Scientist: What surface of the target does this binder cover?

Colleague: A patch made mostly of loops on a bacterial DUF1080 domain-containing protein, mixing prolines and other nonpolar residues with charged ones. The structures and binding effects we discuss are inferred by computation, not observed.

Scientist: The target sequence is: MEVVPGTGDIWTRERFGDCQLHLEFACPAVVKGDSQGRGNSGVFLMGIYEIQVLDGYNNPTYADGITASLYGEYPPLVNACRKPGEWQAYDIIWTAPRFSGVTLVKPAFLTLFHNGVAVHNHVELMGPTGHRDVYPYKAHAPAGPLKLQDHGDLVRYRNIWYRPIKGYDEQ

The starting minibinder, our first incumbent, is: SEKEEEEHNIKLLREMFSIAINFRRQELEKRKDKYSKKERKQKAKEEFKDFAERQLKRFKSKRIQSLGKEFYDSIQ

This is the structural model for those sequences.
């Protein structure tokens, strides 16, 4: 399924927890702007945990705000960006956080391959994204949608698919 | 326990700091044609300082802040 954001954020109808997620994106081929103003979007797991999408090819900016960063938290291990206009891929293993009532029992974890290069290896998230910051965890449902952010740049998406990852005791 | 959670958060901060300084060092190495070795080290230090300060103030614990600052100083 190809998604081409042009107006407002895009939300999946489907909701999921632990999953394998694949998506592809392309930043605008014509470069306008720099830093966070260049090909900016975002992939929000469960609508609130942001993996940055940015044209990060020869584009100096904050390490925790570059392409593939866990925004405001973890920079990627390396910058694996392709040139603007080229299709790029994220392959994700997502472990959603666990709550008992309002109490966090287990944090979220993420593994990310950017264009086949491991840039996050089972990293523990410290919470959902804020403005250049990370907020404490707030209890939420065990499943949530994928959100693709409209940040004003025409970032294209395609080949978005996921599959649930279940434990041995779950069918 | 509160003590176990505190030790865990310090460990995460050390991991985040190591990733951040190494990432920036890698990016500046790609720019050897633009910056001297001294300039690259200074730019990396300035950007890492901003990142580290933002991470440290997330925690109210004075112990986490103190140990995180000690580690920050040790990897400069």
């Amino acid at each position: 399924m190809e998604v081409v954001p042009g107006t407002g954020d895009i939300w999946t109808r489907e909701r999921f927890g632990d999953c394998q997620l694949h998506l592809e994106f392309a930043c605008p081929a014509v470069v306008k702007g720099d830093s966070q103003g260049r090909g900016n979007s975002g992939v929000f797991l469960m609508g609130i945990y942001e993996i940055q999408v940015l044209d990060g090819y020869n584009n100096p900016t904050y390490a925790d705000g570059i392409t593939a960063s866990l925004y405001g938290e973890y920079p990627p291990l390396v910058n694996a960006c392709r040139k603007p206009g080229e299709w790029q891929a994220y392959d994700i293993i997502w472990t959603a956080p666990r709550f008992s009532g309002v109490t966090l029992v287990k944090p979220a974890f993420l593994t990310l391959f950017h264009n086949g290069v491991a840039v996050h290896n089972h990293v523990e998230l410290m919470g959902p994204t804020g403005h250049r910051d990370v907020y404490p965890y707030k209890a939420h449902a065990p499943a949530g949608p994928l959100k693709l952010q409209d940040h004003g740049d025409l970032v294209r998406y395609r080949n978005i698919w996921y599959r649930p990852i279940k434990g041995y005791d779950e069918q | 326990s509160e003590k176990e959670e505190e030790e865990h958060n310090i460990k995460l901060l050390r991991e985040m700091f190591s990733i951040a300084i190494n990432f920036r060092r890698q990016e500046l190495e790609k720019r050897k044609d633009k910056y001297s070795k001294k300039e690259r080290k200074q730019k990396a230090k300035e950007e890492f300082k901003d990142f580290a300060e933002r991470q440290l103030k997330r925690f109210k614990s004075k112990r986490i802040q103190s140990l995180g600052k000690e580690f920050y100083d040790s990897i400069q």

Every mutation is in the binder. Would a candidate with phenylalanine 23 to glutamine beat the incumbent?

Colleague: Probably not; it is predicted to fall far short. Phe23, in the first helix, rests against the target's Ala63, Ile66, Pro75, Pro76, Val78 and Asn79. With glutamine, no reliable binding arrangement emerges. A polar amide presumably cannot replace the ring in this largely nonpolar pocket.

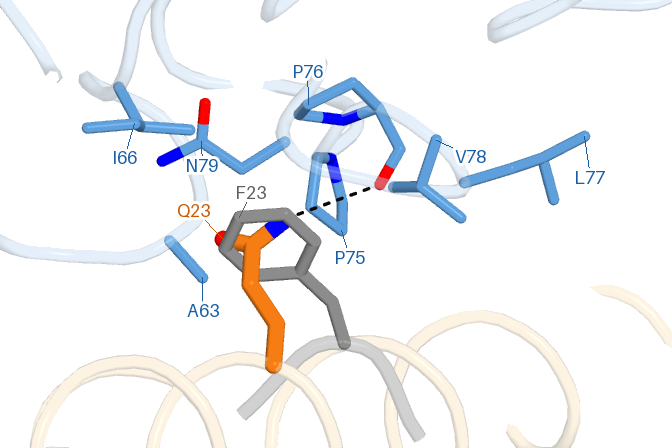
Phenylalanine 23 to glutamine near target Ile66, Pro75 and Val78, with the old side chain gray, the new one orange and target residues blue. Throughout, dashed lines are the polar contacts of just the one model drawn; the text follows the consensus of the predictions, so the two can differ.

Scientist: Which way does affinity move with asparagine 9 to tyrosine plus glutamate 15 to leucine?

Colleague: Upward, in the prediction, making this the incumbent. Neither first-helix position had a steady contact. Now Tyr9 grazes the target's Glu124 and Leu15 its Tyr74, while new contacts appear elsewhere, including binder Lys57 against target Val134. Extra nonpolar surface may help, but neither mutation can be credited alone.

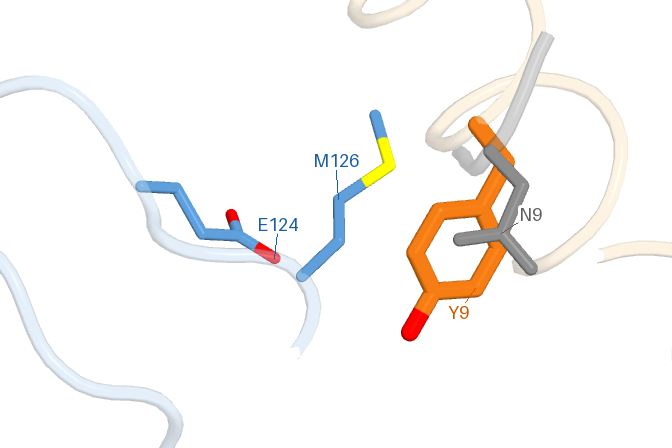
Asparagine 9 to tyrosine, with target Glu124 and Met126.

Scientist: Tell me whether arginine 24 to isoleucine loses or gains affinity.

Colleague: It gains predicted affinity and is carried forward. Arg24 had no lasting contact, whereas Ile24 meets the target's Ala63, a suitably nonpolar partner. The binder also shifts, bringing its Tyr9 onto target Met126 and giving up two salt bridges, so the benefit may not be purely local.

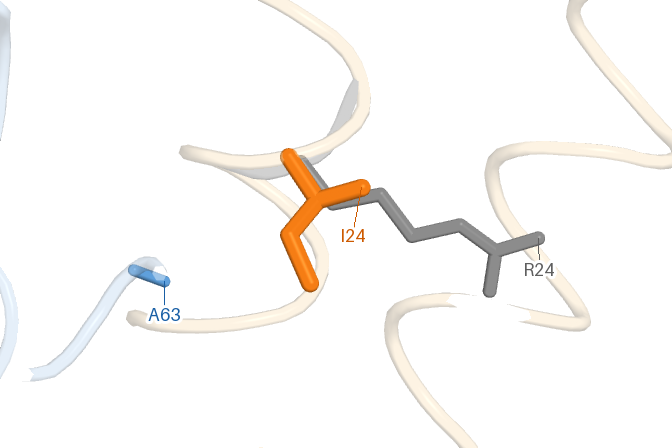
Arginine 24 to isoleucine, with target Ala63.

Scientist: True or false: methionine 16 to leucine changes binding very little.

Colleague: True, as modelled, so the incumbent stays. Met16 lies against the target's Glu73, Tyr74 and Met126; leucine retains only Tyr74. Perhaps that nonpolar contact is enough.

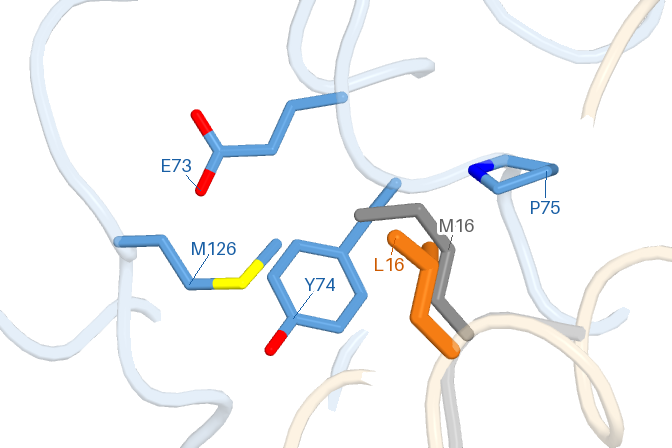
Methionine 16 to leucine, with target Glu73, Tyr74 and Met126.

Scientist: Would tyrosine 9 to leucine with phenylalanine 23 to glycine raise or lower binding?

Colleague: Lower it sharply, by prediction. The incumbent has Tyr9 on the target's Met126 and Phe23 in the pocket, but this candidate finds no dependable placement. Glycine removes the ring and tends to loosen helices. Given the glutamine result, I suspect position 23, though the two mutations are not separated here.

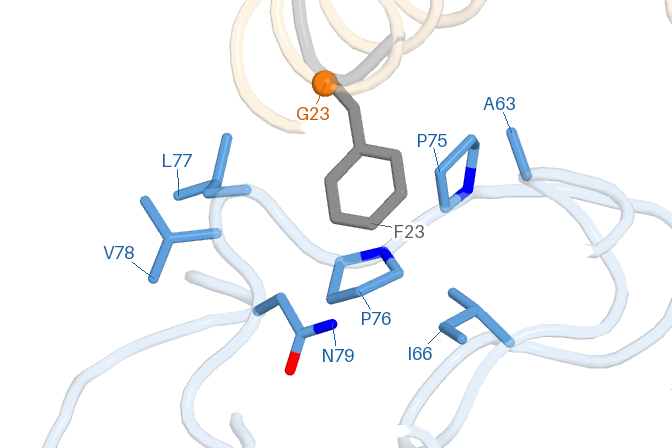
Phenylalanine 23 to glycine, overlaid on the earlier design's pose, with target Ile66, Pro75 and Val78.

Scientist: If glutamine 55 to glutamate were built, would it beat the incumbent?

Colleague: Probably not; they are expected to be even. Gln55, in the second helix, hydrogen-bonds to the backbone of target Gly72. Glutamate loses that bond and sits near the target's like-charged Asp64. Binder Arg54 picks up target Tyr62, but the contacts do not really explain the tolerance.

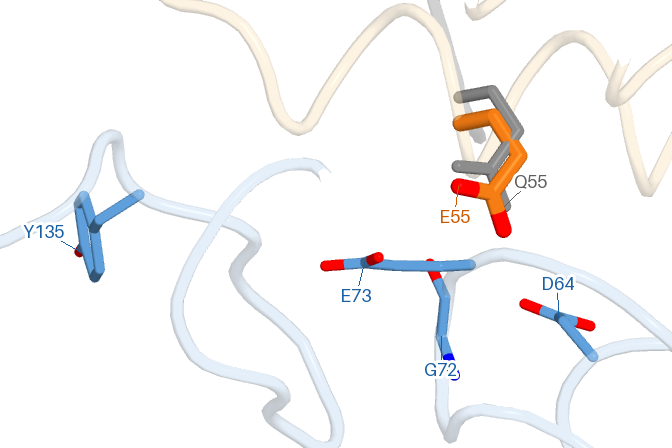
Glutamine 55 to glutamate, with target Asp64 and Gly72.

Scientist: Where does alanine 20 to lysine take affinity?

Colleague: Steeply downward, in the model. Ala20 sits against the target's Pro75. Lysine keeps that contact, reaches Ala63 and forms a salt bridge with Asp64, but the binder's Ile24 and Phe51 lose their hold on Ala63 and Pro75, respectively. The long side chain probably crowds its neighbors, costing more than the bridge returns.

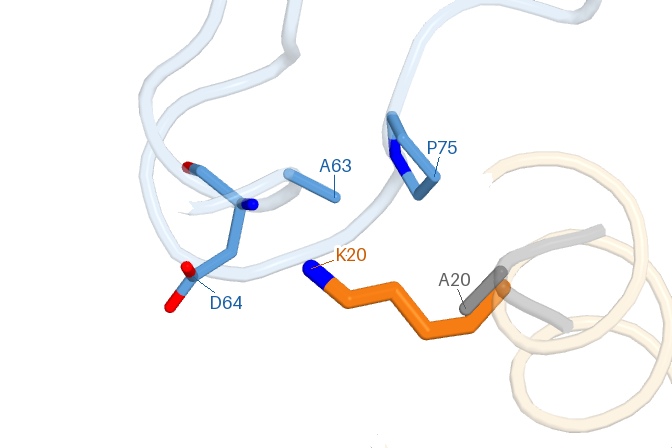
Alanine 20 to lysine, with target Ala63, Asp64 and Pro75.

Scientist: Does leucine 13 to valine lose or gain affinity?

Colleague: Neither, by computation. Both side chains only brush the target's Met126, so shortening this one likely sacrifices little.

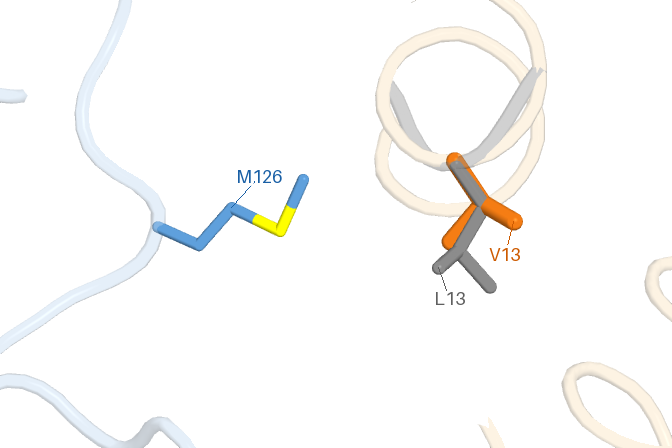
Leucine 13 to valine, with target Met126.

Scientist: True or false: glutamine 55 to lysine makes little difference to binding.

Colleague: False; predicted binding improves, and this becomes the incumbent. Lysine keeps the bond to the target's Gly72 backbone, adds one to the Arg132 backbone, lies against Val134 and forms a salt bridge with Asp64. Its reach and positive charge seem to suit this site, despite the nearby charge of Arg132. Meanwhile, binder Arg54 gives up Asp64 and Ile24 leaves Ala63, while binder Asp50 and Lys57 pair with target Arg132 and Asp133, respectively.

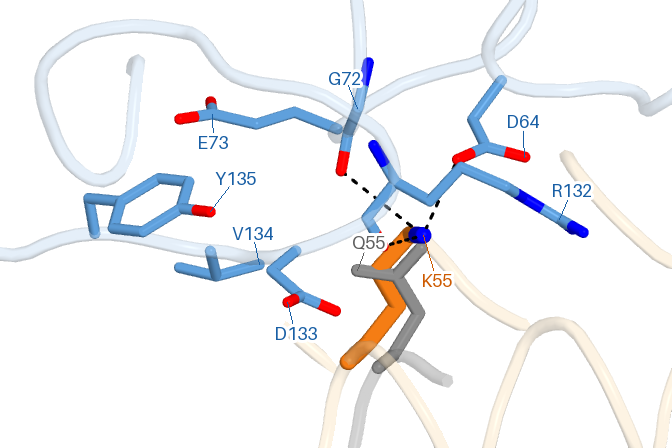
Glutamine 55 to lysine, with target Asp64, Gly72, Arg132 and Val134.

Scientist: Should lysine 55 to asparagine raise or lower binding?

Colleague: Lower it, most likely, so lysine stays. Short, neutral asparagine hardly reaches the target's Gly72 and loses the salt bridge and both backbone bonds. Binder Arg54 reclaims target Asp64, apparently without making up the loss.

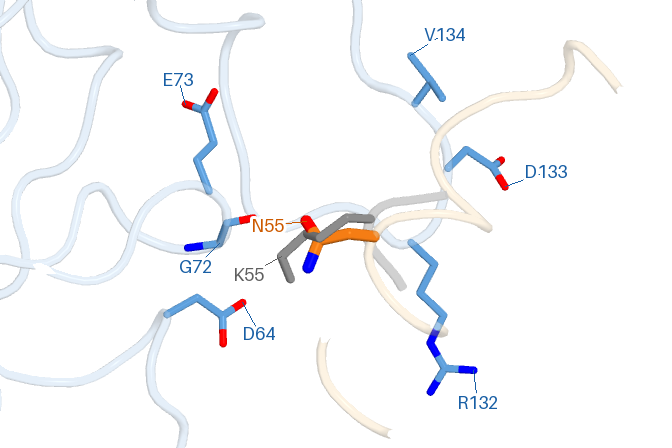
Lysine 55 to asparagine, with target Asp64, Gly72 and Arg132.

Scientist: Would a candidate with leucine 13 to tyrosine outdo the incumbent?

Colleague: Probably not; the prediction is a tie. Tyrosine rests on the target's Met126, as leucine does in this incumbent, while binder Phe59 loses contact with it. The larger ring may simply trade one contact for another.

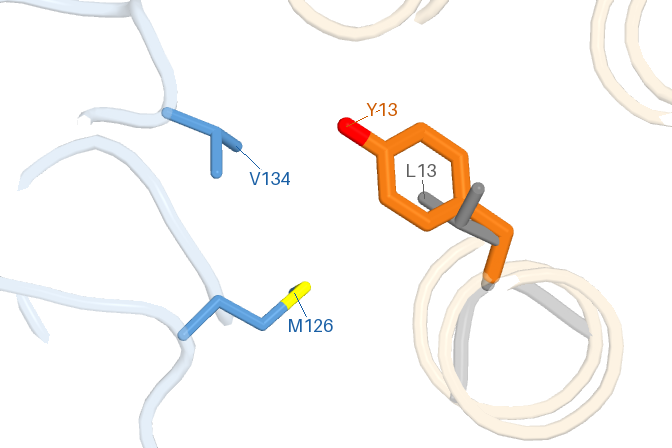
Leucine 13 to tyrosine, with target Met126 and Val134.

Scientist: Which direction does affinity go with arginine 31 to methionine?

Colleague: Downward, as computed. Both side chains touch the target's Pro60 from the first helix. Binder Lys55 packs less against target Gly72, and binder Ile24 regains target Ala63, but these changes offer no clear explanation.

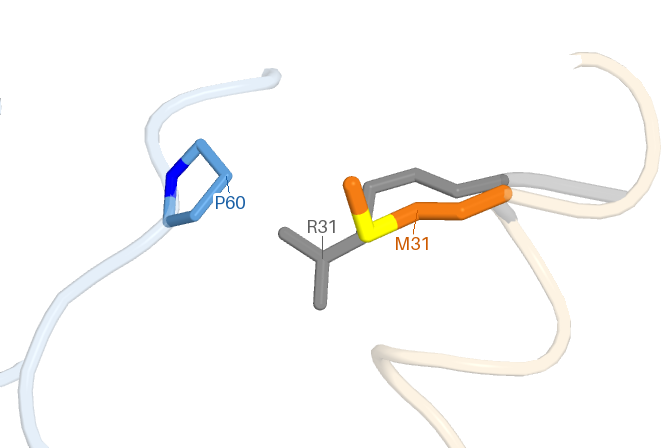
Arginine 31 to methionine, with target Pro60.

Scientist: And is arginine 31 to tyrosine a loss or a gain?

Colleague: Neither is predicted. Tyrosine also lies against the target's Pro60, as aromatic rings often do with proline. Positive charge therefore seems dispensable here, and its removal alone cannot explain the methionine result.

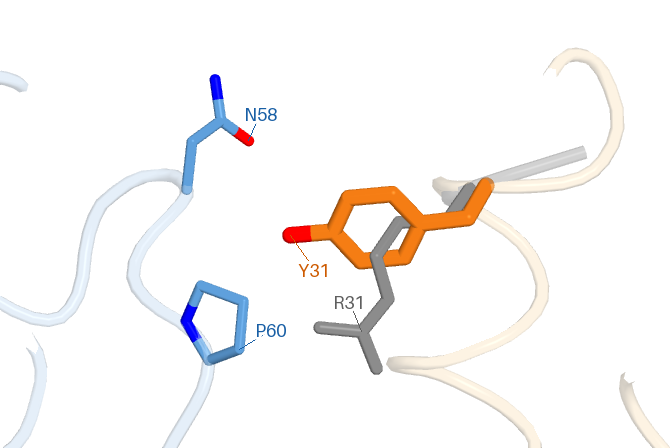
Arginine 31 to tyrosine, with target Asn58 and Pro60.

Scientist: True or false: glutamate 27 to isoleucine leaves binding much the same.

Colleague: True, in the prediction. Glu27 hydrogen-bonds to the target's Asn79, which isoleucine only skims. Binder Arg31 loses target Pro60, while binder Arg54 gains a bond to the backbone of target His131. Either the changes balance or the original bond is worth little.

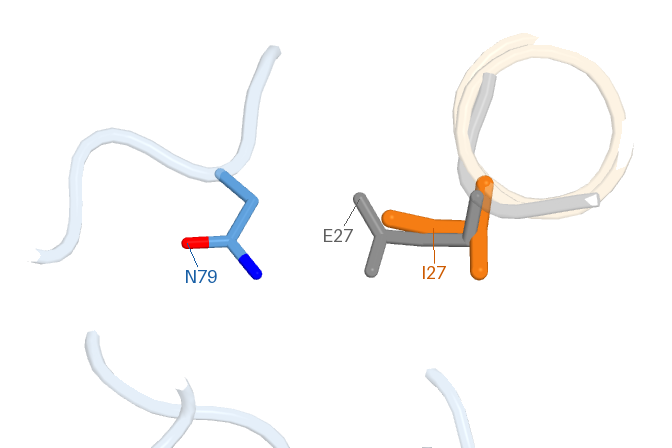
Glutamate 27 to isoleucine, with target Asn79.

Scientist: Would you expect phenylalanine 51 to asparagine to raise or lower binding?

Colleague: Lower it, most likely. From the second helix, Phe51 presses on the target's Asp64 and Pro75. Asparagine loses Pro75 and makes only glancing contact with Asp64 and Arg132. A small polar group probably leaves the proline poorly covered, despite new contacts from the binder's Met16 and Ile19.

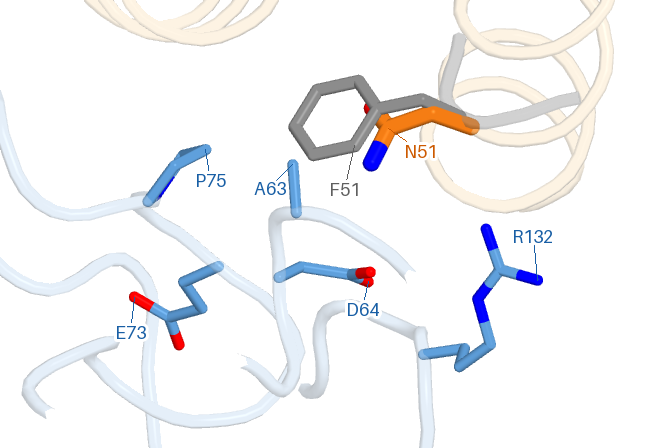
Phenylalanine 51 to asparagine, with target Asp64, Pro75 and Arg132.

Scientist: Suppose aspartate 73 to asparagine were built. Would it beat the incumbent?

Colleague: Probably not; they are modelled as even. This position is in the binder's third helix, and neither side chain steadily touches the target.

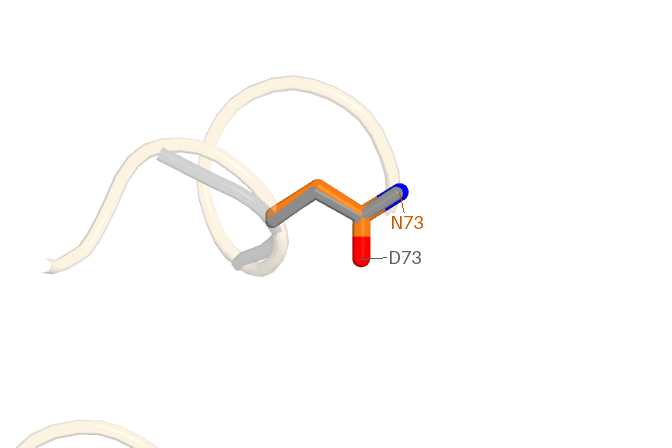
Aspartate 73 to asparagine, with no target residue close enough to draw.

Scientist: How does affinity move with glutamine 26 to glutamate?

Colleague: Predicted affinity stays put. Gln26 hydrogen-bonds to the backbone of the target's Leu77 and touches Val78; glutamate keeps only a faint contact with Val78. New contacts from binder Lys57 and Arg58, to target Asp133 and Tyr135 respectively, may compensate.

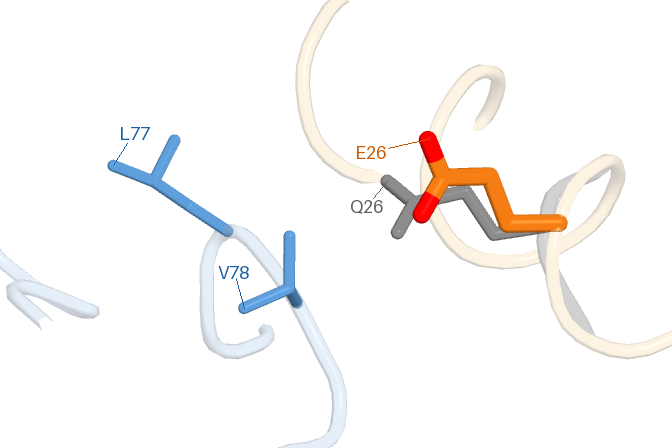
Glutamine 26 to glutamate, with target Leu77 and Val78.

Scientist: Does arginine 54 to threonine lose or gain affinity?

Colleague: Neither, in the model. Arg54 forms a salt bridge with the target's Asp133 but also lies against like-charged Arg132. Threonine still touches Arg132, though binder Lys55 loses its backbone bond there. Shedding both attraction and repulsion may roughly cancel.

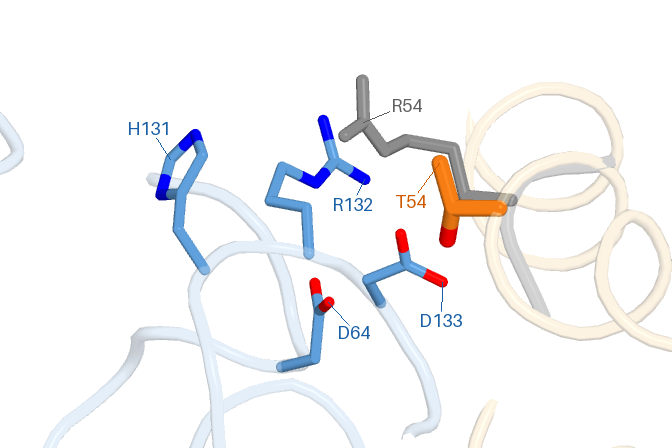
Arginine 54 to threonine, with target Arg132 and Asp133.

Scientist: Which design comes out best overall?

Colleague: The one combining asparagine 9 to tyrosine, glutamate 15 to leucine, arginine 24 to isoleucine and glutamine 55 to lysine. It is predicted to bind far better than the start, with a confidently modelled interface.

Its sequence is: SEKEEEEHYIKLLRLMFSIAINFIRQELEKRKDKYSKKERKQKAKEEFKDFAERKLKRFKSKRIQSLGKEFYDSIQ

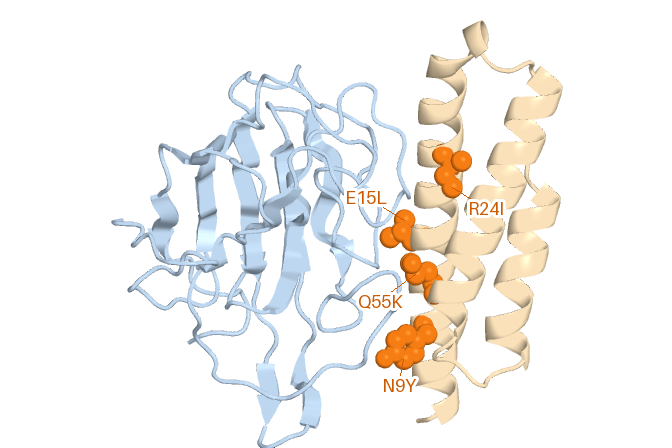
The final complex, with the target pale blue, the binder pale orange and side chains that differ from the start as orange spheres.

Scientist: So what does this target want from a binder?

Colleague: The predictions favor aromatic rings at binder positions 23 and 51, filling the target's nonpolar pocket and covering its Pro75, with a small residue at 20. They favor lysine at 55, reaching target Asp64 and the nearby backbone. Binder Tyr9 and Leu15, favored as a pair, extend nonpolar coverage over target Met126 and Tyr74. Isoleucine is preferred to arginine at 24, although it has no steady contact in the final complex.

Binder positions 13, 16, 26, 27, 54 and 73 tolerate the substitutions tried, and 31 accepts arginine or tyrosine. The predictions argue against methionine at 31, asparagine at 55, polar amides replacing either key phenylalanine, and lysine at 20, even though it makes a salt bridge.